Mutations in a minibinder against a peptidase S24/S26 domain-containing protein

The target is a peptidase S24/S26A/S26B/S26C domain-containing protein from a Gammaproteobacteria bacterium.

Target sequence: MQKDFDKGGCEARAPYVLMVQGDIMEPEFQDGAVIIVDPALPHTHGAYVVADYEGETYFRLFELRDNQMWLVATNKKHVDIEIISQLEVRGVVTQQARSRKLGIKKARHYIKGYEESIAEKEN

Starting binder sequence: MKYKPIKLFGITVDEFIEYAKKYGYEVTEEKEGNVRILTVKNKDDEFNVEFYFNDDGTQKSAYIEGFDFSEDNDDFFIEIVKHSKLLVQ

A model of the two together, with the target as the first chain:
């Protein structure tokens, strides 16, 4: 096992949970929101992603603008990041958990057909 | 998400059991090779957590199966996430 494999191998492909810190992705994602990230999904325009860029990890909206990649902050008090070097996408956000504390009455789903694709694997 | 396991980071099996009991879950355990399989339940919910160990006894990985993250389990779930220090900006 190489020392640089701190995220593991095939087992690292399972979804995992993160908590949002700060206001950068408001209004949809508030401070303290819980998101579920799936590293097996391809990132496409309009997906929310967790990604490494130039030594930092970001939770942002992924956009293609004239074939240029951007990490977009949905709270417009914050700047967008143009991707001009290597982008490492850790995974795509599939869900925000419901939260009585944040006033989120039911889970929010961000990937159309995701639950159906998971259910089909059982057959 | 009942069909796809969710990976846990940054929590030992003993820490997980402590939090589950604190939040009213009963935990039963079976061991199969290098895997400790927990059945975690209360009157409303039941789910499994599998803790995988290396041959030297160090903990390798953990997965929740059958836990519905769409439910409002804020206190228990938040405690697990905070303990694991899984924060993103």
């Amino acid at each position: 096992m190489q020392k640089d494999f701190d995220k593991g191998g095939c087992e690292a492909r399972a979804p995992y949970v993160l908590m949002v810190q700060g206001d950068i992705m408001e209004p949809e994602f508030q401070d303290g929101a819980v998101i579920i990230v799936d590293p097996a999904l391809p990132h496409t325009h309009g997906a929310y992603v967790v990604a490494d860029y130039e030594g930092e990890t970001y939770f942002r909206l992924f956009e293609l603008r004239d074939n240029q990649m951007w990490l977009v902050a949905t709270n417009k008090k914050h700047v967008d990041i143009e991707i001009i070097s290597q982008l490492e996408v850790r995974g795509v956000v599939t869900q925000q958990a419901r939260s009585r504390k944040l006033g989120i009455k039911k889970a929010r789903h961000y990937i159309k057909g995701y639950e159906e694709s998971i259910a089909e694997k059982e057959n | 998400m009942k069909y796809k396991p969710i990976k846990l980071f940054g929590i030992t099996v003993d820490e997980f059991i402590e939090y589950a009991k604190k939040y009213g879950y009963e935990v039963t355990e079976e061991k199969e090779g290098n895997v400790r399989i927990l059945t975690v339940k209360n009157k409303d919910d039941e789910f499994n957590v599998e803790f995988y160990f290396n041959d030297d006894g160090t903990q390798k990985s953990a997965y929740i199966e059958g836990f519905d993250f769409s439910e409002d389990n804020d206190d228990f779930f938040i405690e697990i996430v905070k303990h694991s220090k899984l924060l993103v900006q």

All structures and binding outcomes here are computed predictions, with no affinity measurements behind them.

The first mutant changes binder methionine 1 to leucine, and predicted binding is essentially unchanged. Met1, at the tip of the N-terminal loop, rests against target Ile118, whereas leucine only grazes target Ala119. The Ile118 contact therefore seems to contribute little from this position. The starting design remains the current lead.

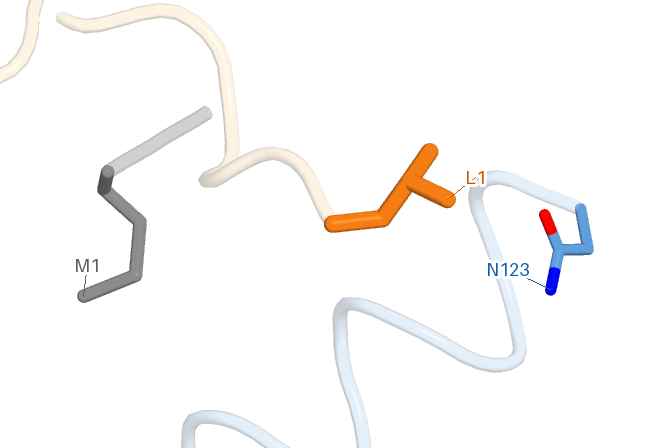
Methionine 1 to leucine near target Asn123, with the earlier binder overlaid on the new pose, the old side chain in gray, the new one in orange and the target in blue. Each close-up shows one of several predicted models, with close polar atoms joined by dashes; the discussion ignores those that don't recur across predictions.

Mutating leucine 87 to phenylalanine, in the binder's C-terminal loop, has a large positive predicted effect. Both side chains lie against target Met19 and Gln21, so the gain involves no new partner. The broad, flat ring probably covers the methionine side chain and the neighboring glutamine better than a branched leucine can. This mutant becomes the current lead.

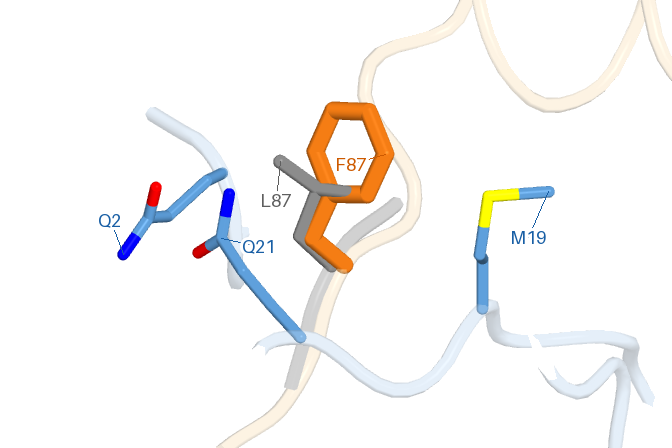
Leucine 87 to phenylalanine, beside target Gln2, Met19 and Gln21.

In the same loop, lysine 85 to tyrosine is expected to reduce affinity. Lys85 has no consistent partner, while the tyrosine meets target Val17 and Leu18, and binder Val81 gains contact with target Val17 and Val34. However, target Met19 loses its backbone hydrogen bond with binder Leu86 and its contact with binder Ile78. Accommodating the ring may cost more in backbone pairing than it returns in hydrophobic contact, and Lys85 is kept.

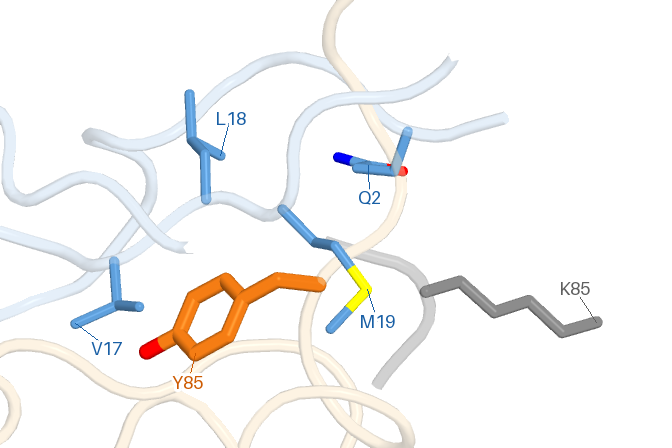
Lysine 85 to tyrosine, with target Val17, Leu18 and Met19.

Changing binder phenylalanine 87 to methionine is computed to be strongly unfavorable. Methionine still reaches target Met19 but not Gln21, and a backbone hydrogen bond between binder Ser70 and target Arg98 disappears. As with leucine, hydrophobic character alone seems insufficient to match the rigid ring, so the current lead retains Phe87.

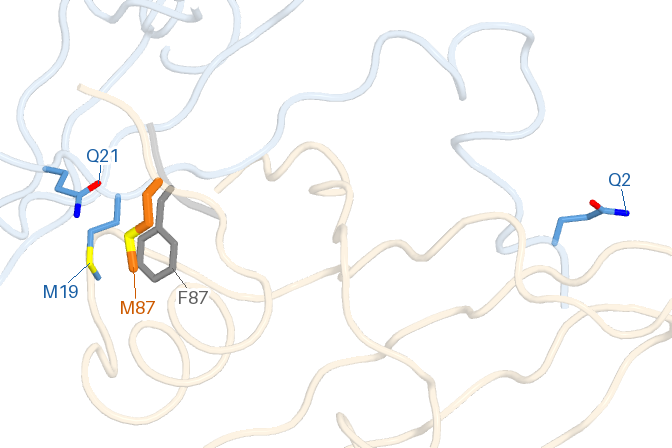
Phenylalanine 87 to methionine, next to target Gln2, Met19 and Gln21.

Tyrosine 63 to asparagine, in the binder's fourth strand, is predicted to destabilize the complex greatly. Tyr63 leans on Glu11 and Ala14 in a target loop, but the short amide only brushes target Cys10. The binder shifts, forming new contacts with that loop through its Lys7 and Tyr52 while its Ser70 loses the backbone bond to target Arg98. The ring may help set the binder's orientation, and it is retained.

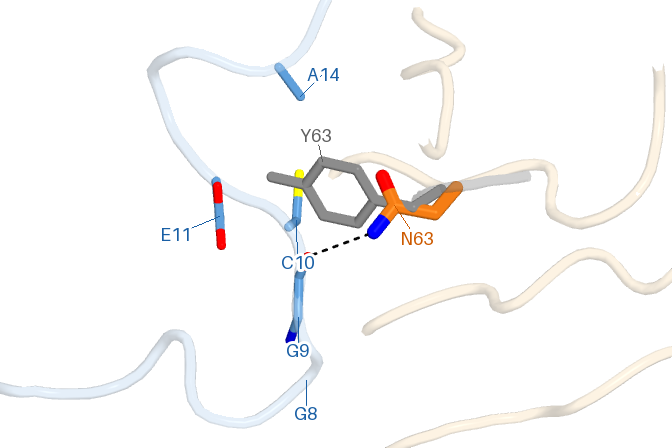
Tyrosine 63 to asparagine, facing target Cys10, Glu11 and Ala14.

At the binder's C-terminus, glutamine 89 to glutamate sharply reduces predicted binding. The backbone hydrogen bonds to target Phe59 and Arg60 persist, but contact with target Gln21 is lost. Because the two side chains are nearly the same shape, charge is the likely cause: a carboxylate is costly to draw out of water, and it gains no salt bridge here. The mutation is dropped.

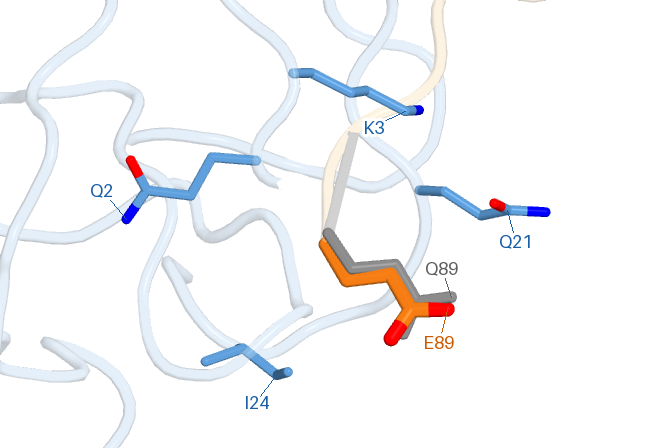
Glutamine 89 to glutamate, among target Gln2, Lys3, Gln21 and Ile24.

For aspartate 68 to tyrosine, in a binder loop, the predicted effect is negative. Asp68 makes only glancing contact with target Gln95, and tyrosine finds no lasting partner. The pose changes, separating binder Ile6, Tyr63 and Ser70 from target Pro15, Glu11 and Arg98, respectively. The added bulk appears to disturb the wider interface without any return, so Asp68 stays.

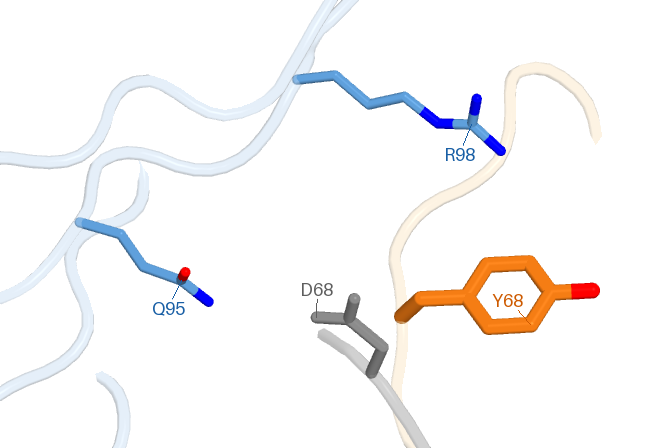
Aspartate 68 to tyrosine, near target Gln95 and Arg98.

Valine 88 to phenylalanine, in the binder's C-terminal loop, is computed to be unfavorable. Val88 sits against target Leu18 and Phe59 while its backbone hydrogen-bonds to target Met19 and Gln21. Phenylalanine reaches further, to target Val50 and Thr57, but the binder moves and those bonds are lost, as is the one from binder Leu86 to target Met19. The ring probably pries the two backbones apart. The current lead keeps valine.

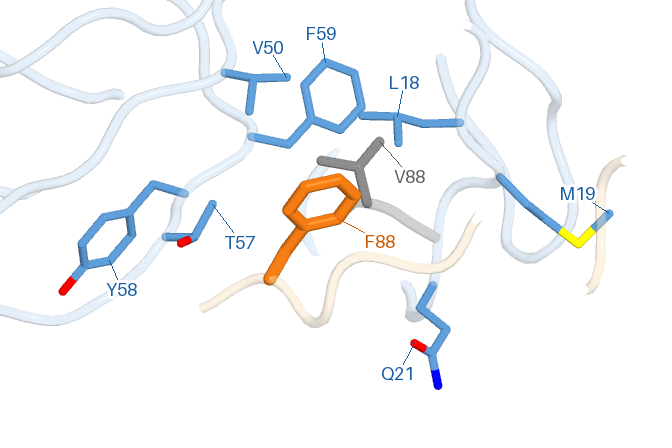
Valine 88 to phenylalanine, with the earlier binder overlaid on the new pose beside target Leu18, Val50, Thr57 and Phe59.

Nearby, binder leucine 86 to phenylalanine is expected to reduce affinity. Leu86 contributes a backbone hydrogen bond to target Met19, which phenylalanine preserves while adding contact with target Leu18. In the altered pose, binder Asp74 engages target Arg98 and Arg100, but binder Phe69, Ser70 and Ile78 lose interactions with target Val17, Arg98 and Met19, respectively. This mixed exchange offers no single cause, and the mutation is not adopted.

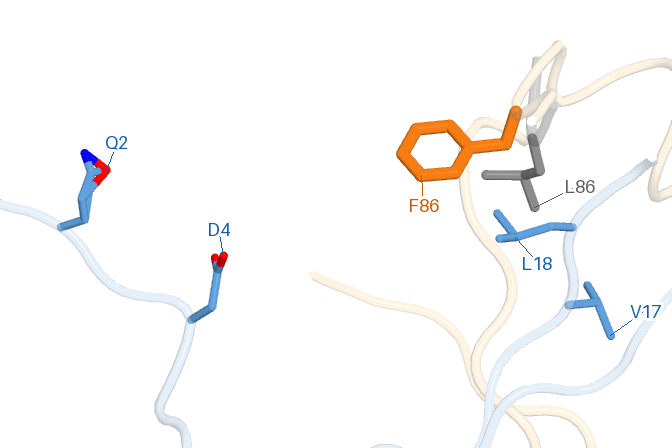
Leucine 86 to phenylalanine, with target Gln2, Asp4, Val17 and Leu18.

Binder leucine 86 to alanine is predicted to stabilize the complex. The backbone bond to target Met19 survives, and the pose again shifts. Binder Phe69 leaves target Val17 for Ala97 and pairs its backbone with target Arg98 in place of binder Ser70, while binder Lys7 meets target Tyr16. The main losses match those of the phenylalanine mutant, so the new Phe69 interactions may be what distinguishes the two, with a small residue at 86 perhaps letting the binder settle differently. This mutant becomes the current lead.

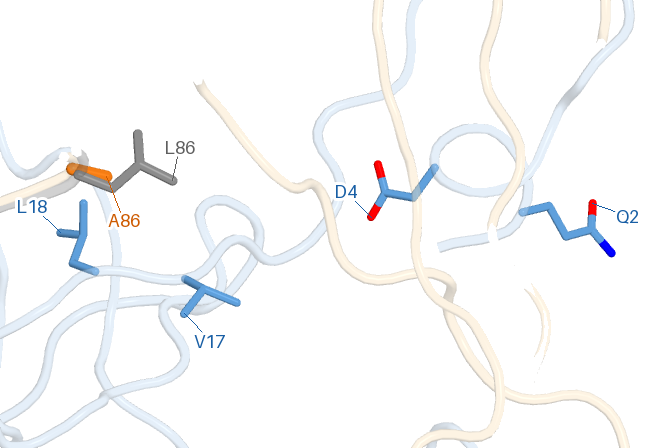
Leucine 86 to alanine, with target Gln2, Asp4, Val17 and Leu18.

With serine 61 to alanine, in the binder's fourth strand, predicted binding is improved. Neither residue makes persistent contact with the target, so the contacts do not explain why removing the hydroxyl helps. Ala61 joins Ala86 and Phe87 in the current lead.

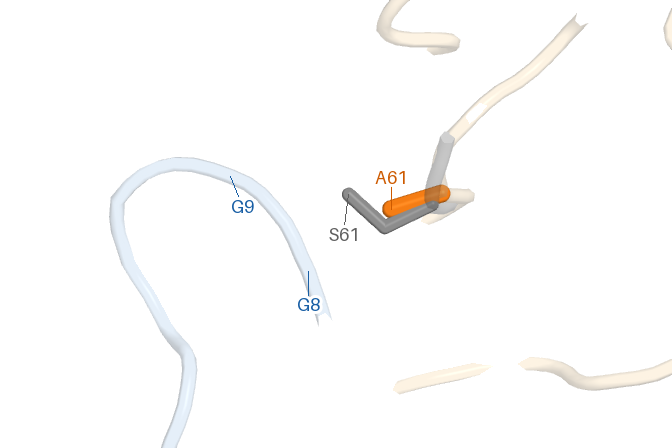
Serine 61 to alanine, shown with target Gly8 and Gly9.

Aspartate 74 to methionine, in the binder's second helix, has a large negative predicted effect. In the current lead, Asp74 nestles against target Arg98, Ser99 and Arg100, forming a salt bridge with Arg100 and a hydrogen bond to its backbone. Methionine gives up all of this and touches only target Ala97. A carboxylate appears far better suited to this positively charged loop than a nonpolar chain, and Asp74 is kept.

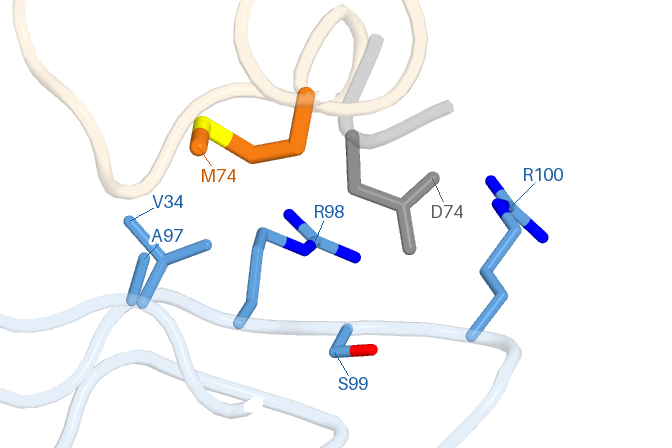
Aspartate 74 to methionine, beside target Ala97, Arg98, Ser99 and Arg100.

On the same helix, phenylalanine 77 to tryptophan is computed to be highly unfavorable. Phe77 covers a hydrophobic patch formed by target Val17 and Val34, whereas tryptophan holds no stable contact. Binder Ser70 also loses its hold on target Lys106 and Ala107. The indole is probably too large for the space that the phenyl ring fills, and the mutant is set aside.

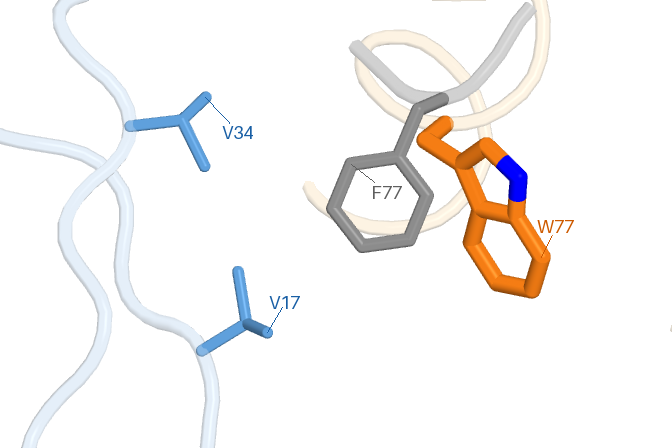
Phenylalanine 77 to tryptophan, with target Val17 and Val34.

Serine 70 to glutamate, in the binder loop before that helix, is predicted to destabilize the complex. Ser70 touches target Lys106 and hydrogen-bonds to target Arg98 and the backbone of Ala107. Glutamate trades these for a hydrogen bond to target His109, and binder Phe69 loses target Ala97 and Arg98. A short polar side chain seems to let this loop lie closer to the target, and serine remains.

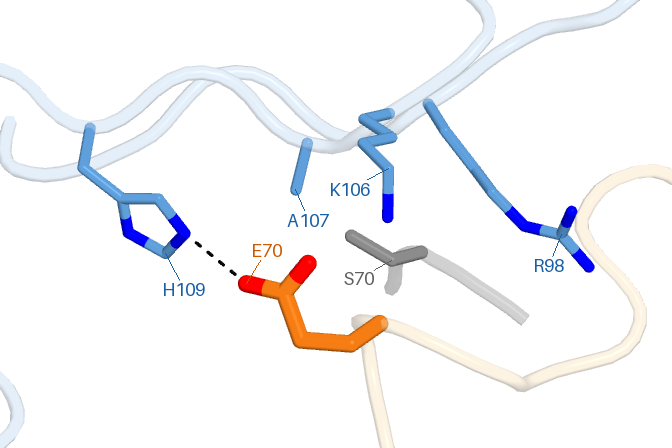
Serine 70 to glutamate, among target Arg98, Lys106, Ala107 and His109.

In the binder's N-terminal loop, phenylalanine 9 to leucine reduces predicted binding. Both residues contact target Tyr16, so the partners alone do not account for the result. One possibility is that an aromatic ring meets the tyrosine more favorably than a smaller aliphatic group does. Phe9 is retained.

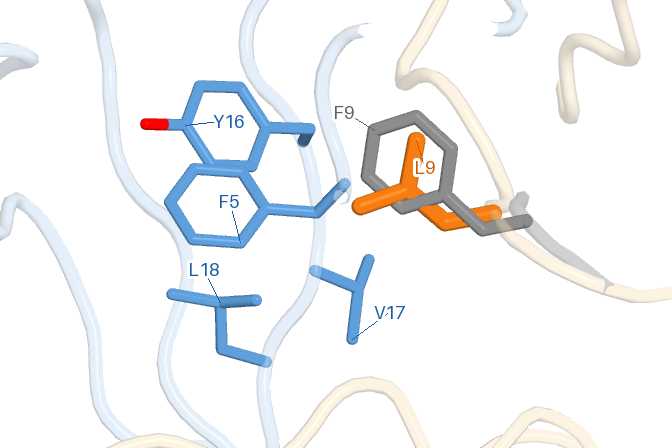
Phenylalanine 9 to leucine, near target Phe5, Tyr16, Val17 and Leu18.

The adjacent mutation, leucine 8 to phenylalanine, is expected to reduce affinity substantially. Either side chain only skims target Val17, but in the mutant binder Phe9 parts from target Tyr16 and binder Ser70 from target Lys106. The effect is probably indirect, with the larger residue disturbing how its neighbors are presented. The current lead keeps Leu8.

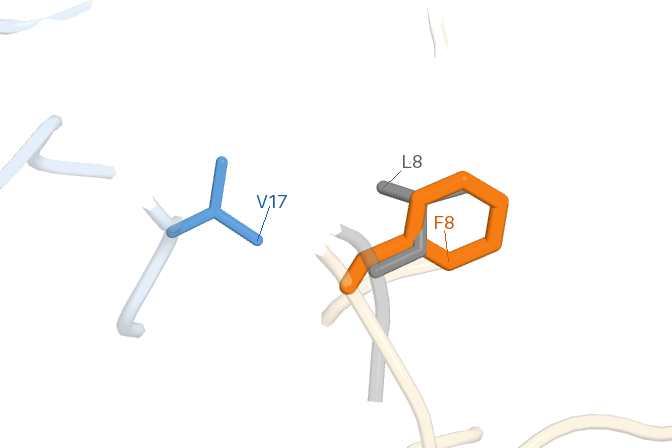
Leucine 8 to phenylalanine, next to target Val17.

For binder tyrosine 63 to glutamate, the predicted effect is strongly negative. The ring's contact with target Ala14 gives way to contact with target Cys10 and a hydrogen bond to the backbone of target Glu11. Meanwhile, binder Phe69 loses its bond to target Arg98, and binder Ser70 detaches from target Lys106 and Ala107. Asparagine also disturbed this binder loop, suggesting that smaller polar residues cannot reproduce the tyrosine's positioning role. Tyr63 stays.

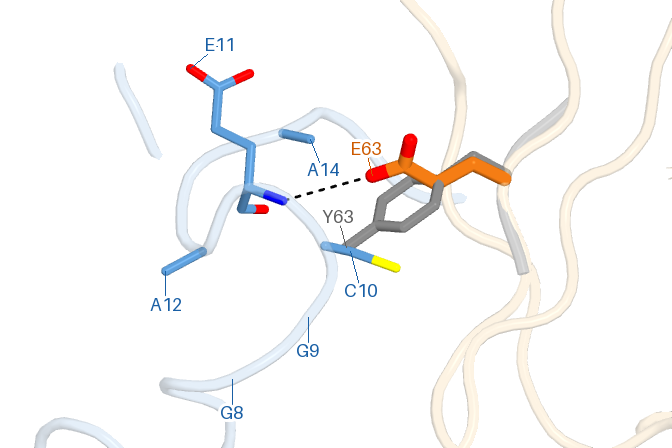
Tyrosine 63 to glutamate, facing target Cys10, Glu11, Ala12 and Ala14.

Binder phenylalanine 87 to histidine is predicted to destabilize the complex markedly. Histidine keeps the contacts with target Met19 and Gln21, although binder Phe69 loses target Ala97 and Arg98. Imidazole is smaller and more polar than a phenyl ring. Together with the leucine and methionine variants, this suggests that the site favors a side chain that is both aromatic and nonpolar, and Phe87 is kept.

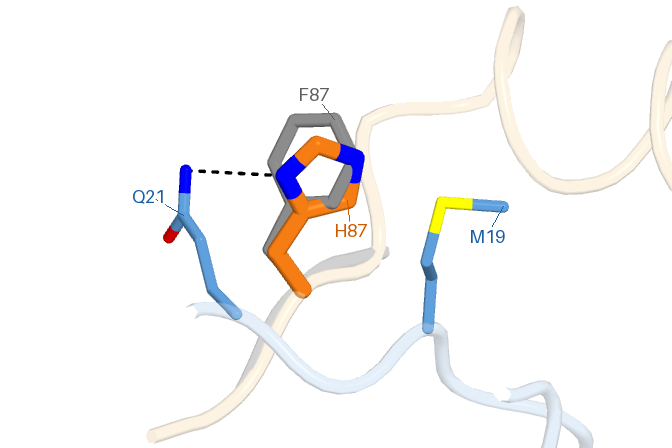
Phenylalanine 87 to histidine, beside target Met19 and Gln21.

Valine 88 to phenylalanine, now in a binder carrying Ala61 and Ala86, is computed to be strongly unfavorable. Beyond valine's partners, target Leu18 and Phe59, the ring reaches target Val20, Val50, Thr57 and Tyr58. Yet the backbone bonds to target Met19 and Gln21 again vanish, and binder Phe69 separates from target Ala97 and Arg98. In both backgrounds, extra side-chain contact apparently fails to repay the lost pairing. The mutation is not carried forward.

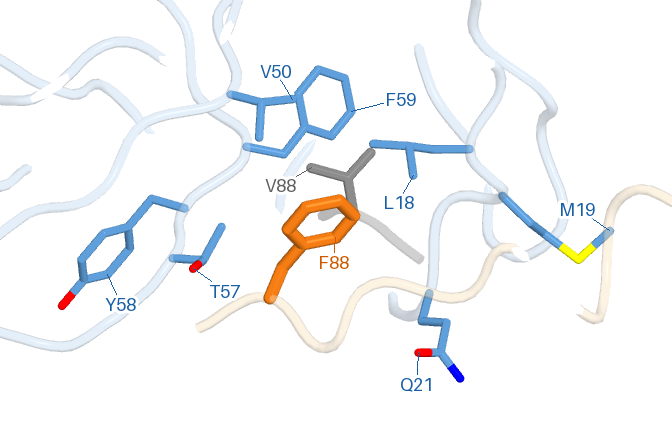
Valine 88 to phenylalanine, with the earlier binder overlaid on the new pose among target Leu18, Val20, Val50, Thr57, Tyr58 and Phe59.

The best design overall combines serine 61 to alanine, leucine 86 to alanine and leucine 87 to phenylalanine. Its predicted binding is greatly improved over the start, and its interface is modelled with confidence.

Final binder sequence: MKYKPIKLFGITVDEFIEYAKKYGYEVTEEKEGNVRILTVKNKDDEFNVEFYFNDDGTQKAAYIEGFDFSEDNDDFFIEIVKHSKAFVQ

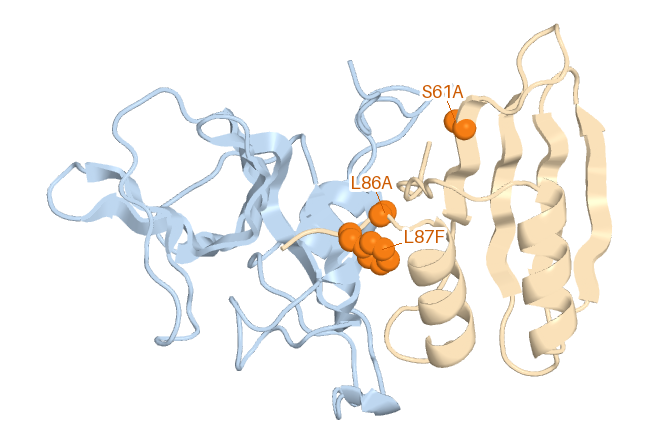
The whole final complex, with the target in pale blue, the binder in pale orange and the side chains that differ from the start as orange spheres.

For this target, the predictions favor a binder whose C-terminal backbone pairs with target Met19, Gln21 and Phe59. That segment does best with a small alanine at 86, a nonpolar aromatic ring at 87, a compact valine at 88 and a neutral amide at 89. Elsewhere on the binder, they favor phenylalanine at 9 against target Tyr16, tyrosine at 63 against target Ala14, phenylalanine at 77 over target Val17 and Val34, and alanine at 61 despite its lack of direct contact. The target's basic loop, from Arg98 to Ala107, is best met by the backbone of binder Phe69, a short polar serine at 70 and a negatively charged aspartate at 74.

The predictions disfavor larger aromatic residues at binder positions 8, 68, 77, 85, 86 and 88, glutamate at 63, 70 and 89, and a nonpolar replacement at 74. Around the C-terminal loop especially, they favor keeping backbone hydrogen bonds over adding side-chain contacts.